# Fitting a Minibinder to an Acidic Surface

How do you hold on to a surface where acidic side chains sit among greasy patches and a few positive charges? A binder has to cover the hydrophobic parts without stranding a charge away from water. That is the problem posed by our target, a DNA mimic protein DMP19 C-terminal domain-containing protein from Arcticibacter.

Here is the target sequence: MGSAPVFAQSIDAVISSEMSDFKNRTIHSNLTTKVIDATPDQELVQVVKDNLLSKMKKSMKNEDQVFSMLSEPRQAIYTIWQVEAEVNNGGFKQLFSSPALKFAVHAQKSFNSIRAPRFAKLLAEVVEKEENGQISDQFTSFDEAFFALYDQEDLQKLKIAYIRHNKNEFIDN

And here is our 68-residue starting minibinder: QKEFSFILLDKILRVLSSAGLSKEDAKKILERYEEEFGEKEFRDFLLRLVYILRRLRRKRRKRRRRRR

Predicted starting complex, target first:
């Protein structure tokens, strides 16, 4: 049973459909060029995220060890994911007080890699202020700036293009 | 642990409530997902919902401009 067109559904129906789709999605722990090529754009970022998470779950090594072994394009997608997850969850205050802090230092490079220069510039500025001890009164201002950028740079579209351009860096052979 | 601290989390809970779930029941469903999938998968699901809500808001703004 496929989802109905987004424009024809209420927000309630869209959310319910997304919950079901997420629960029942296929996880590709061994990701191949055939799978990537067959994956619709709308699902591609999720397929890559699920593959990366499966590597973190299967490894007897810690997250840092697994991350360091990833290709640079895989590192970029993972880094952006961790930054987005923390900032959307609890803002930059949460990012800088969580284990995901370690990904903040990679964020400028990662956002530039997917051609999101406004996100990259914001992350560079935020990290600089945090490192200089100057951020504590500015968390809300930086959070608002981050959320406003979604209207200017389409991160999902940029991630899709990046994955397709670097397809051979996202497979497990 | 502070669950449901996303800036758009209140909007997600309101949408679930519009589907007939109380705000309390909607929280229980989201908490069950966190237990079932683990923290990273659950946060990824919440992030996915954030993207969907942002996309729908942008599409409604474009429709209103074109109707004028």
């Amino acid at each position: 049973m496929g989802s109905a067109p987004v424009f024809a559904q209420s927000i309630d129906a869209v959310i319910s459909s997304e919950m079901s789709d997420f629960k029942n999605r296929t996880i590709h722990s061994n990701l191949t060029t055939k799978v990537i090529d067959a994956t619709p754009d709308q699902e591609l970022v999720q397929v890559v995220k699920d593959n990366l998470l499966s590597k973190m779950k299967k490894s007897m090594k810690n997250e840092d060890q697994v991350f360091s072994m990833l290709s640079e394009p895989r590192q970029a997608i993972y880094t952006i994911w961790q930054v987005e997850a923390e900032v959307n969850n609890g803002g930059f205050k949460q990012l800088f007080s969580s284990p995901a802090l370690k990904f903040a230092v990679h964020a400028q490079k990662s956002f530039n890699s997917i051609r999101a220069p406004r996100f990259a510039k914001l992350l560079a500025e935020v990290v600089e202020k945090e490192e200089n001890g100057q951020i504590s009164d500015q968390f809300t201002s930086f959070d608002e700036a981050f959320f406003a950028l979604y209207d200017q740079e389409d991160l999902q579209k940029l991630k899709i293009a990046y994955i397709r351009h670097n397809k051979n860096e996202f497979i497990d052979n | 642990q502070k669950e449901f601290s996303f800036i758009l989390l209140d909007k997600i809970l309101r949408v679930l409530s519009s589907a007939g779930l109380s705000k309390e029941d909607a929280k229980k469903i989201l908490e069950r997902y966190e237990e079932e999938f683990g923290e990273k998968e659950f946060r990824d699901f919440l992030l996915r919902l954030v993207y969907i809500l942002r996309r729908l808001r942008r599409k409604r703004r474009k429709r209103r401009r074109r109707r004028r």

Every structure and binding outcome you will meet is computed, with nothing measured at the bench. Each candidate makes substitutions in the baseline, meaning the best binder so far.

## 1. A19I and R63G

We begin with the binder's A19, in a loop, and R63, in helix 3, neither in steady contact with the target. Here the pair keeps predicted binding steady. I19 reaches target I11, apparently to little net effect, and G63 finds no partner. We keep the starting design.

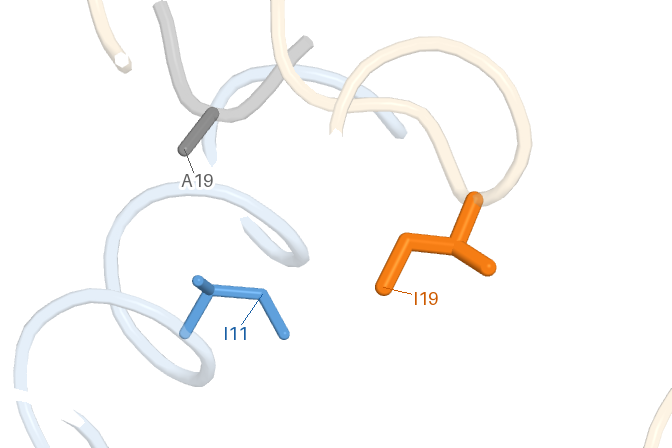
A19I near target I11, with the old binder laid onto the new pose, the old side chain gray, the new one orange and the target blue. Each close-up shows one of several predicted models, with close polar atoms joined by dashes; a bond that most other predictions lack is treated as absent in the text.

## 2. K40E and R54L

In helix 3, K40 touches target L53 and pairs with target E63, while R54 meets target Y150 and hydrogen-bonds to target N88. With both substitutions in place, the modelled binder appears to outbind the baseline. E40 forms a salt bridge with target K57, and L54 keeps the tyrosine contact without a charge. Either could explain the gain, and both carry forward.

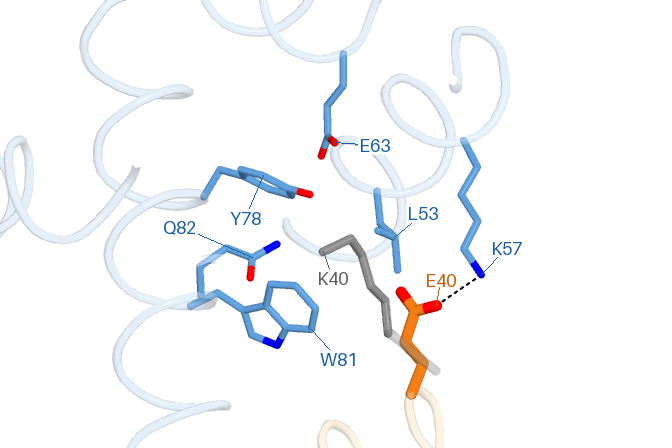
K40E among target L53, K57 and E63.

## 3. F37L and L49E

F37, in helix 2, covers target M19, F22 and K23, and L49, in helix 3, rests against target I15. This pair is likely a setback for predicted binding. No reliable pose emerges, so we can only suspect that glutamate is costly beside a hydrocarbon. The baseline stands.

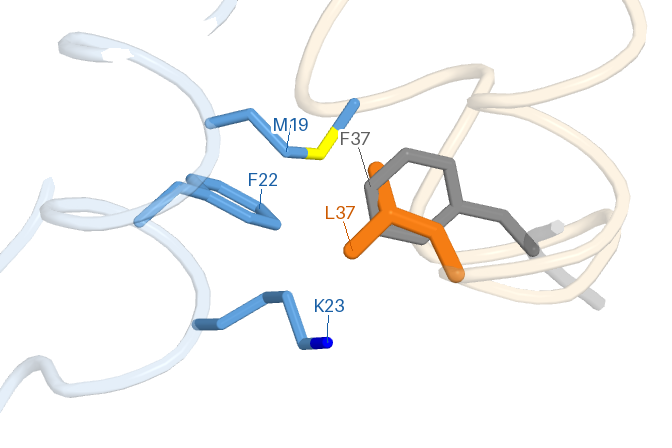
F37L with target M19, F22 and K23.

## 4. F37Q and R48T

That same F37 now changes alongside R48, which reaches from helix 3 to pair with target E18 and E43 and lean on target F22. When you put these into the binder, predicted affinity falls. Q37 retains only target M19, and T48 hydrogen-bonds to target Q46. Lost hydrophobic cover and lost salt bridges are both plausible causes, and we keep neither substitution.

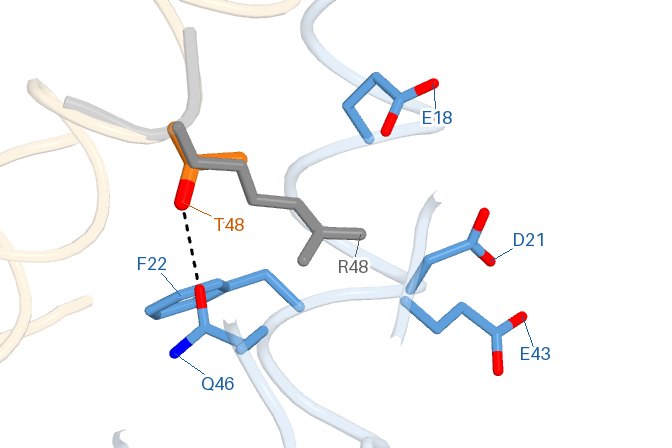
R48T among target E18, F22, E43 and Q46.

## 5. L21K

In the baseline, L21 of helix 2 lies against target I11. Here lysine leaves computed binding about level. It forms a salt bridge with target D12, seemingly an even trade for the hydrophobic contact. The baseline is unchanged.

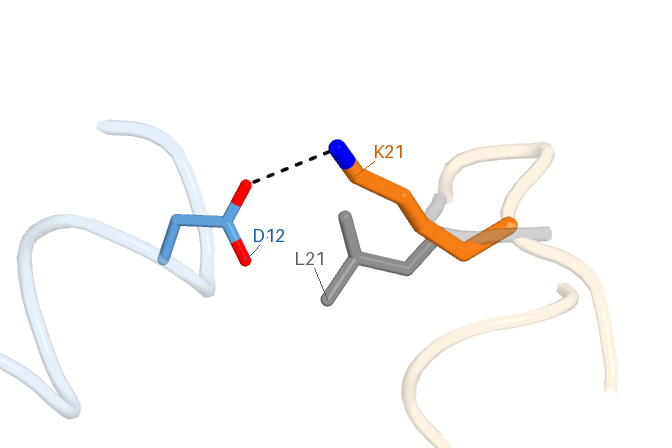
L21K near target D12, with the old binder laid onto the new pose.

## 6. R48Y, V50I, Y51M and I52D

All four sit in helix 3. R48 pairs with target E18 and E43, V50 grazes target N88, Y51 hydrogen-bonds to target E84, and I52 touches target E18. With these substitutions in place, the binder is predicted to underperform the baseline badly. Its pose is too uncertain to read, but removing partners for the target's acids while adding an acid nearby is a plausible cause. We discard the set.

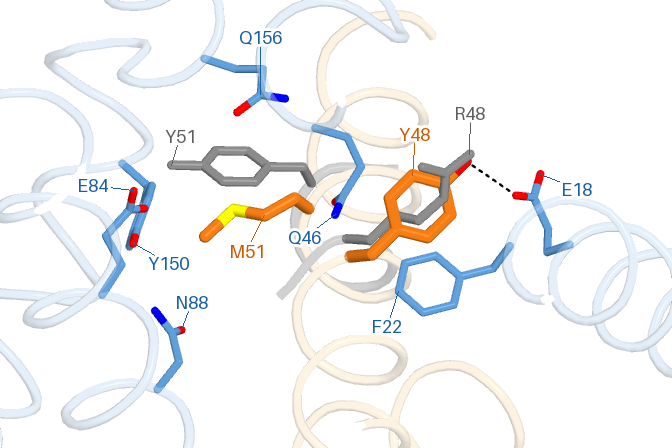
Y51M and R48Y with target E18, F22, E84 and Y150.

## 7. L8F and F37M

L8, in helix 1, touches target N88 and N89, and F37 still covers target M19, F22 and K23. By prediction, this pair is likely an improvement. F8 sits against target N88, and flexible M37 preserves all the old ring's partners. A closer fit is possible, though the contacts don't settle the reason. Both join the baseline.

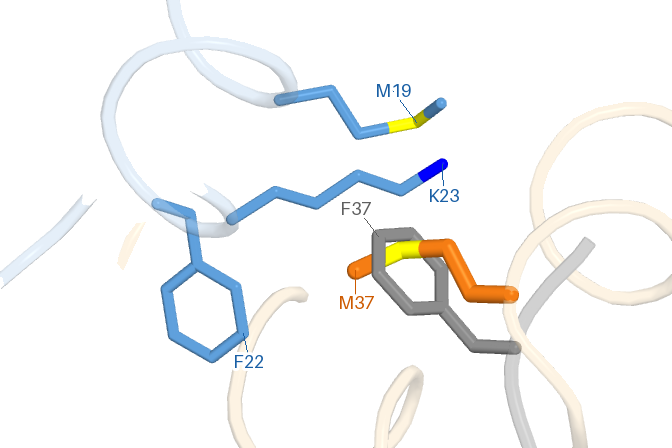
F37M against target M19, F22 and K23.

## 8. K11R, L21K, S22D and D44N

K11, in helix 1, touches target F147, while L21 and S22 in helix 2 have no steady partners at this stage. D44, in helix 3, pairs with target R25 and K49 but lies close to target D50. When you put all four substitutions into the binder, computed affinity rises.

N44 hydrogen-bonds to target Q46 and D50, so a neutral amide may be relieving repulsion between acids. R11 adds a salt bridge to target E144, while K21 and D22 remain unengaged. The pose also shifts, letting the backbone of binder I7 bond to that of target N88 and N89. We cannot divide the credit, and all four carry forward.

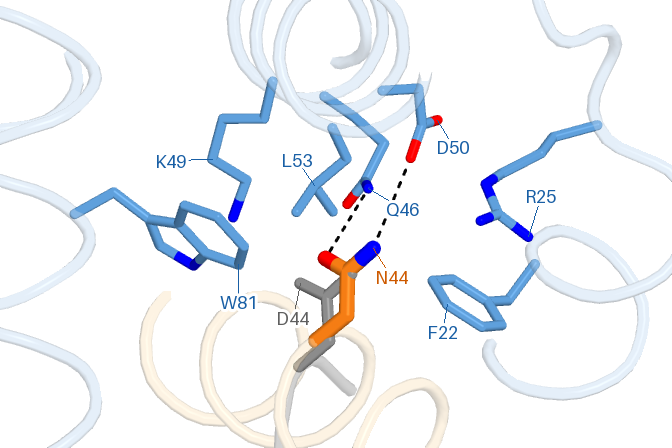
D44N among target R25, Q46, K49 and D50.

## 9. I52A

I52 holds a branched hydrocarbon against target E18. Here alanine raises predicted binding, and this time we can credit a single substitution. A52 still touches that glutamate, binder R55 now pairs with it, and binder L13 and L53 reach target I11 and V14, respectively. The smaller side chain probably lets its neighbours settle closer. This becomes the baseline.

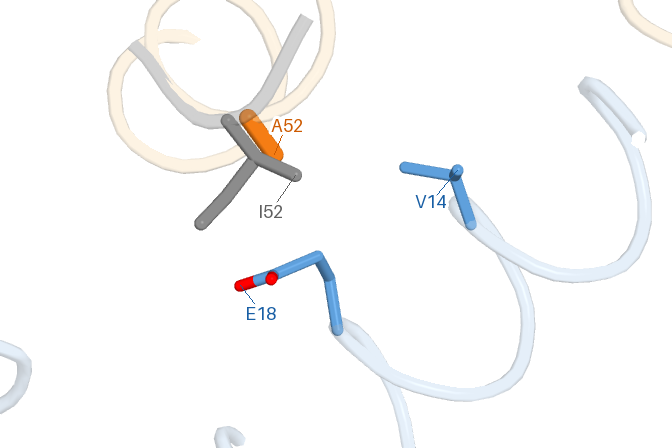
I52A beside target V14 and E18.

## 10. S5Q, L53K and R58A

S5, in the binder's opening loop, hydrogen-bonds to target N89. In helix 3, L53 touches target V14, and R58 engages target D154 and the backbone of target Y150. With this trio in place, the modelled binder appears to fall far short of the baseline. Q5 touches target N89 without the hydrogen bond, and K53 and A58 lose their partners. These losses may well add up, and we drop all three substitutions.

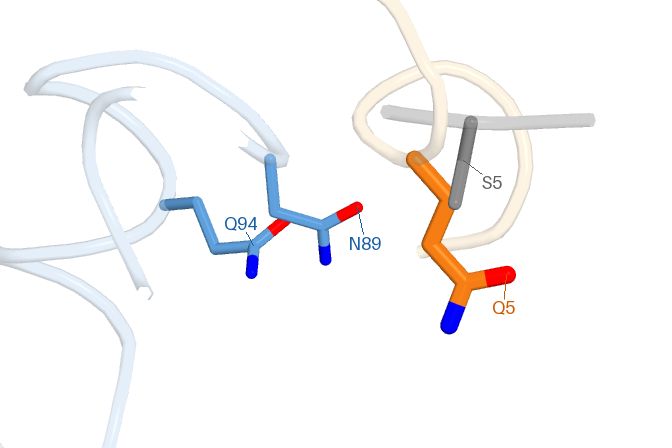
S5Q near target N89 and Q94.

## 11. E3R, S5R and V50F

In the opening loop, E3 has no steady partner and S5 bonds to target N89, while V50 only brushes target N88. This set is likely an improvement in predicted binding.

Both arginines make backbone hydrogen bonds with target N89, as does binder F6, and R5 also bonds to the backbone of target G90. F50 spreads across target N88, F147 and Y150. A better anchored loop and a ring filling spare room could each contribute, and all three substitutions stay.

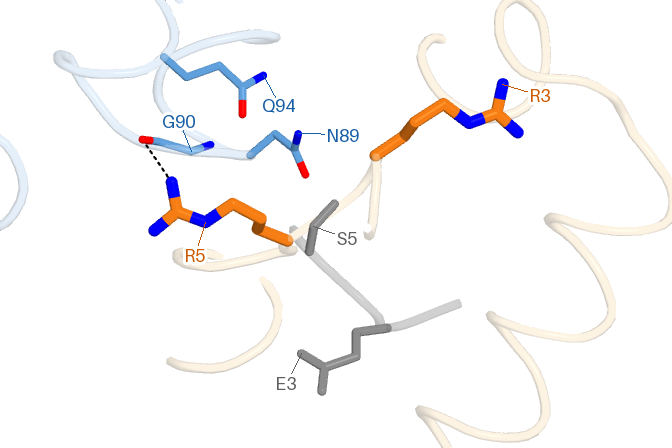
S5R and E3R near target N89, G90 and Q94.

## 12. F45L, F50Y and A52P

Along helix 3, F45 covers target E18, M19 and F22, F50 holds the patch we just saw, and A52 touches target E18. When you put these substitutions into the binder, predicted affinity falls sharply. L45 loses target E18, and Y50 keeps only target Y150. P52 retains its contact, but proline lacks a backbone NH and may distort the helix. The baseline stays.

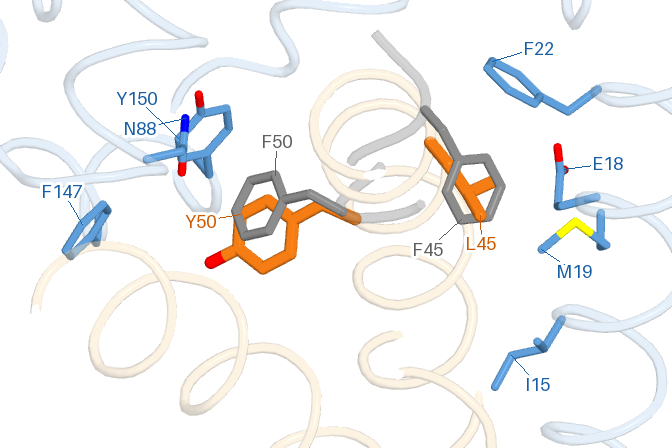
F45L and F50Y with target E18, M19, F22, F147 and Y150.

## 13. F4D and K59E

F4, in the opening loop, skims target N89, and K59, in helix 3, skims target Q9. Here the two acids lower predicted binding. D4 makes only glancing contacts, E59 has no steady ones, and binder R5 and F6 lose backbone bonds to target N89. Extra negative charge may be unwelcome on this acidic target, and neither acid is kept.

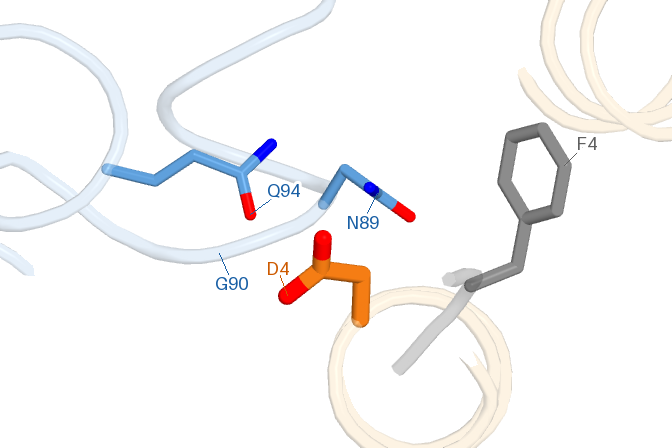
F4D near target N89, G90 and Q94.

## 14. I7V, L53Y, R55M and R61L

I7, in helix 1, bonds backbone to backbone with target N88 and N89. In helix 3, L53 touches target V14, while R55 and R61 pair with target E18 and D151, respectively. With these four in place, the binder is expected to trail the baseline by a wide margin. None of the new residues holds a steady contact, which suggests several anchors failing together. We leave them behind.

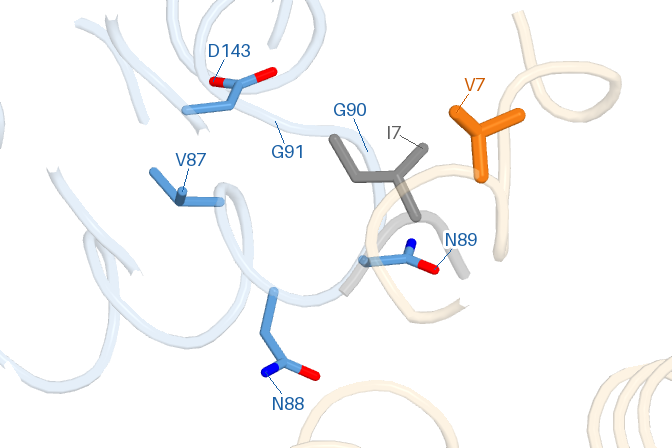
I7V with target N88, N89 and G90.

## 15. Y51N

Y51 hydrogen-bonds to target E84 and lies against target Y150 and Q156. The prediction makes asparagine a likely setback. Of those partners it keeps only target Q156, presumably because it has neither the ring's breadth nor the hydroxyl's reach. The tyrosine stays.

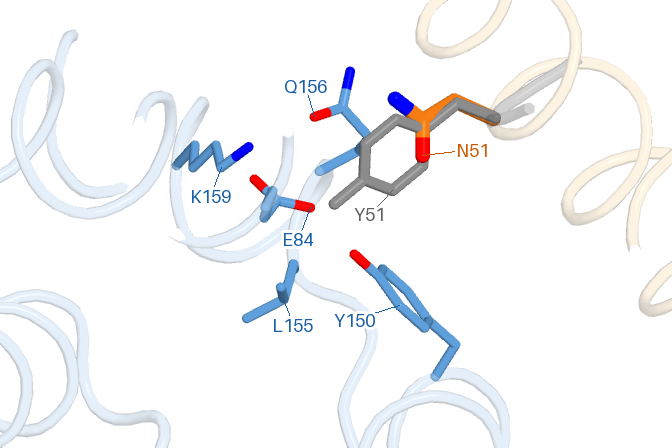
Y51N among target E84, Y150 and Q156.

## 16. R5F and V15I

R5 bonds to target N89 and G90, while V15, in helix 1, has no steady partner. When you put this pair into the binder, modelled affinity drops. F5 merely grazes target N89, and binder F6 and I7 lose backbone bonds to the target. Binder I15 remains unengaged, so the loop substitution is the likelier cause, though it is not isolated. We keep the baseline.

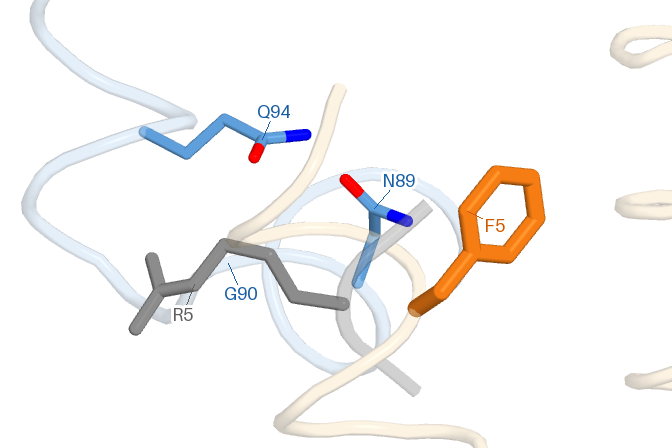
R5F near target N89, G90 and Q94.

## What this target wants

The best design is candidate 11, with a confidently modelled interface and far better predicted binding than the start. It carries E3R, S5R, L8F, K11R, L21K, S22D, F37M, K40E, D44N, V50F, I52A and R54L.

Here is its sequence: QKRFRFIFLDRILRVLSSAGKDKEDAKKILERYEEEMGEEEFRNFLLRLFYALLRLRRKRRKRRRRRR

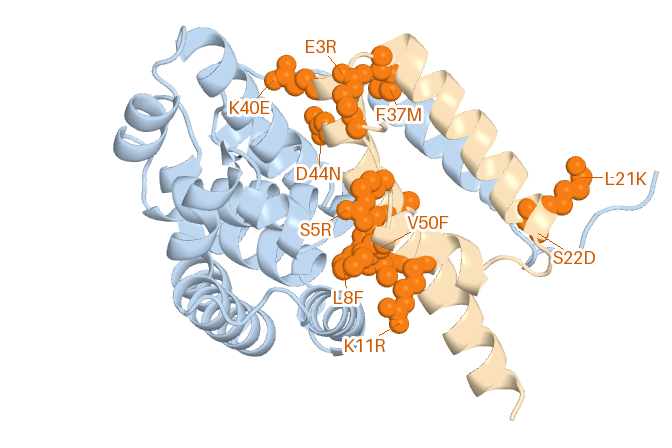
The whole final complex, with the target pale blue, the binder pale orange and side chains that differ from the start as orange spheres.

So what should you take away, remembering that most substitutions came in groups? The predictions favor hydrophobic cover on two patches. Binder M37, F45, L49 and L53 lie along the target helix bearing V14, I15, M19 and F22, while binder F8, F50, Y51 and L54 gather around target Y150.

Around those patches, they favor binder arginines at 48, 55, 58 and 61 facing target acids, a neutral amide at 44, and an arginine-bearing opening segment whose backbone bonds to target N88 and N89. The cleanest evidence supports tyrosine at binder position 51 and a small alanine at 52. The predictions argue against adding acids beside the target's acidic or greasy residues, stripping away paired arginines, loosening the opening loop, or putting proline into helix 3.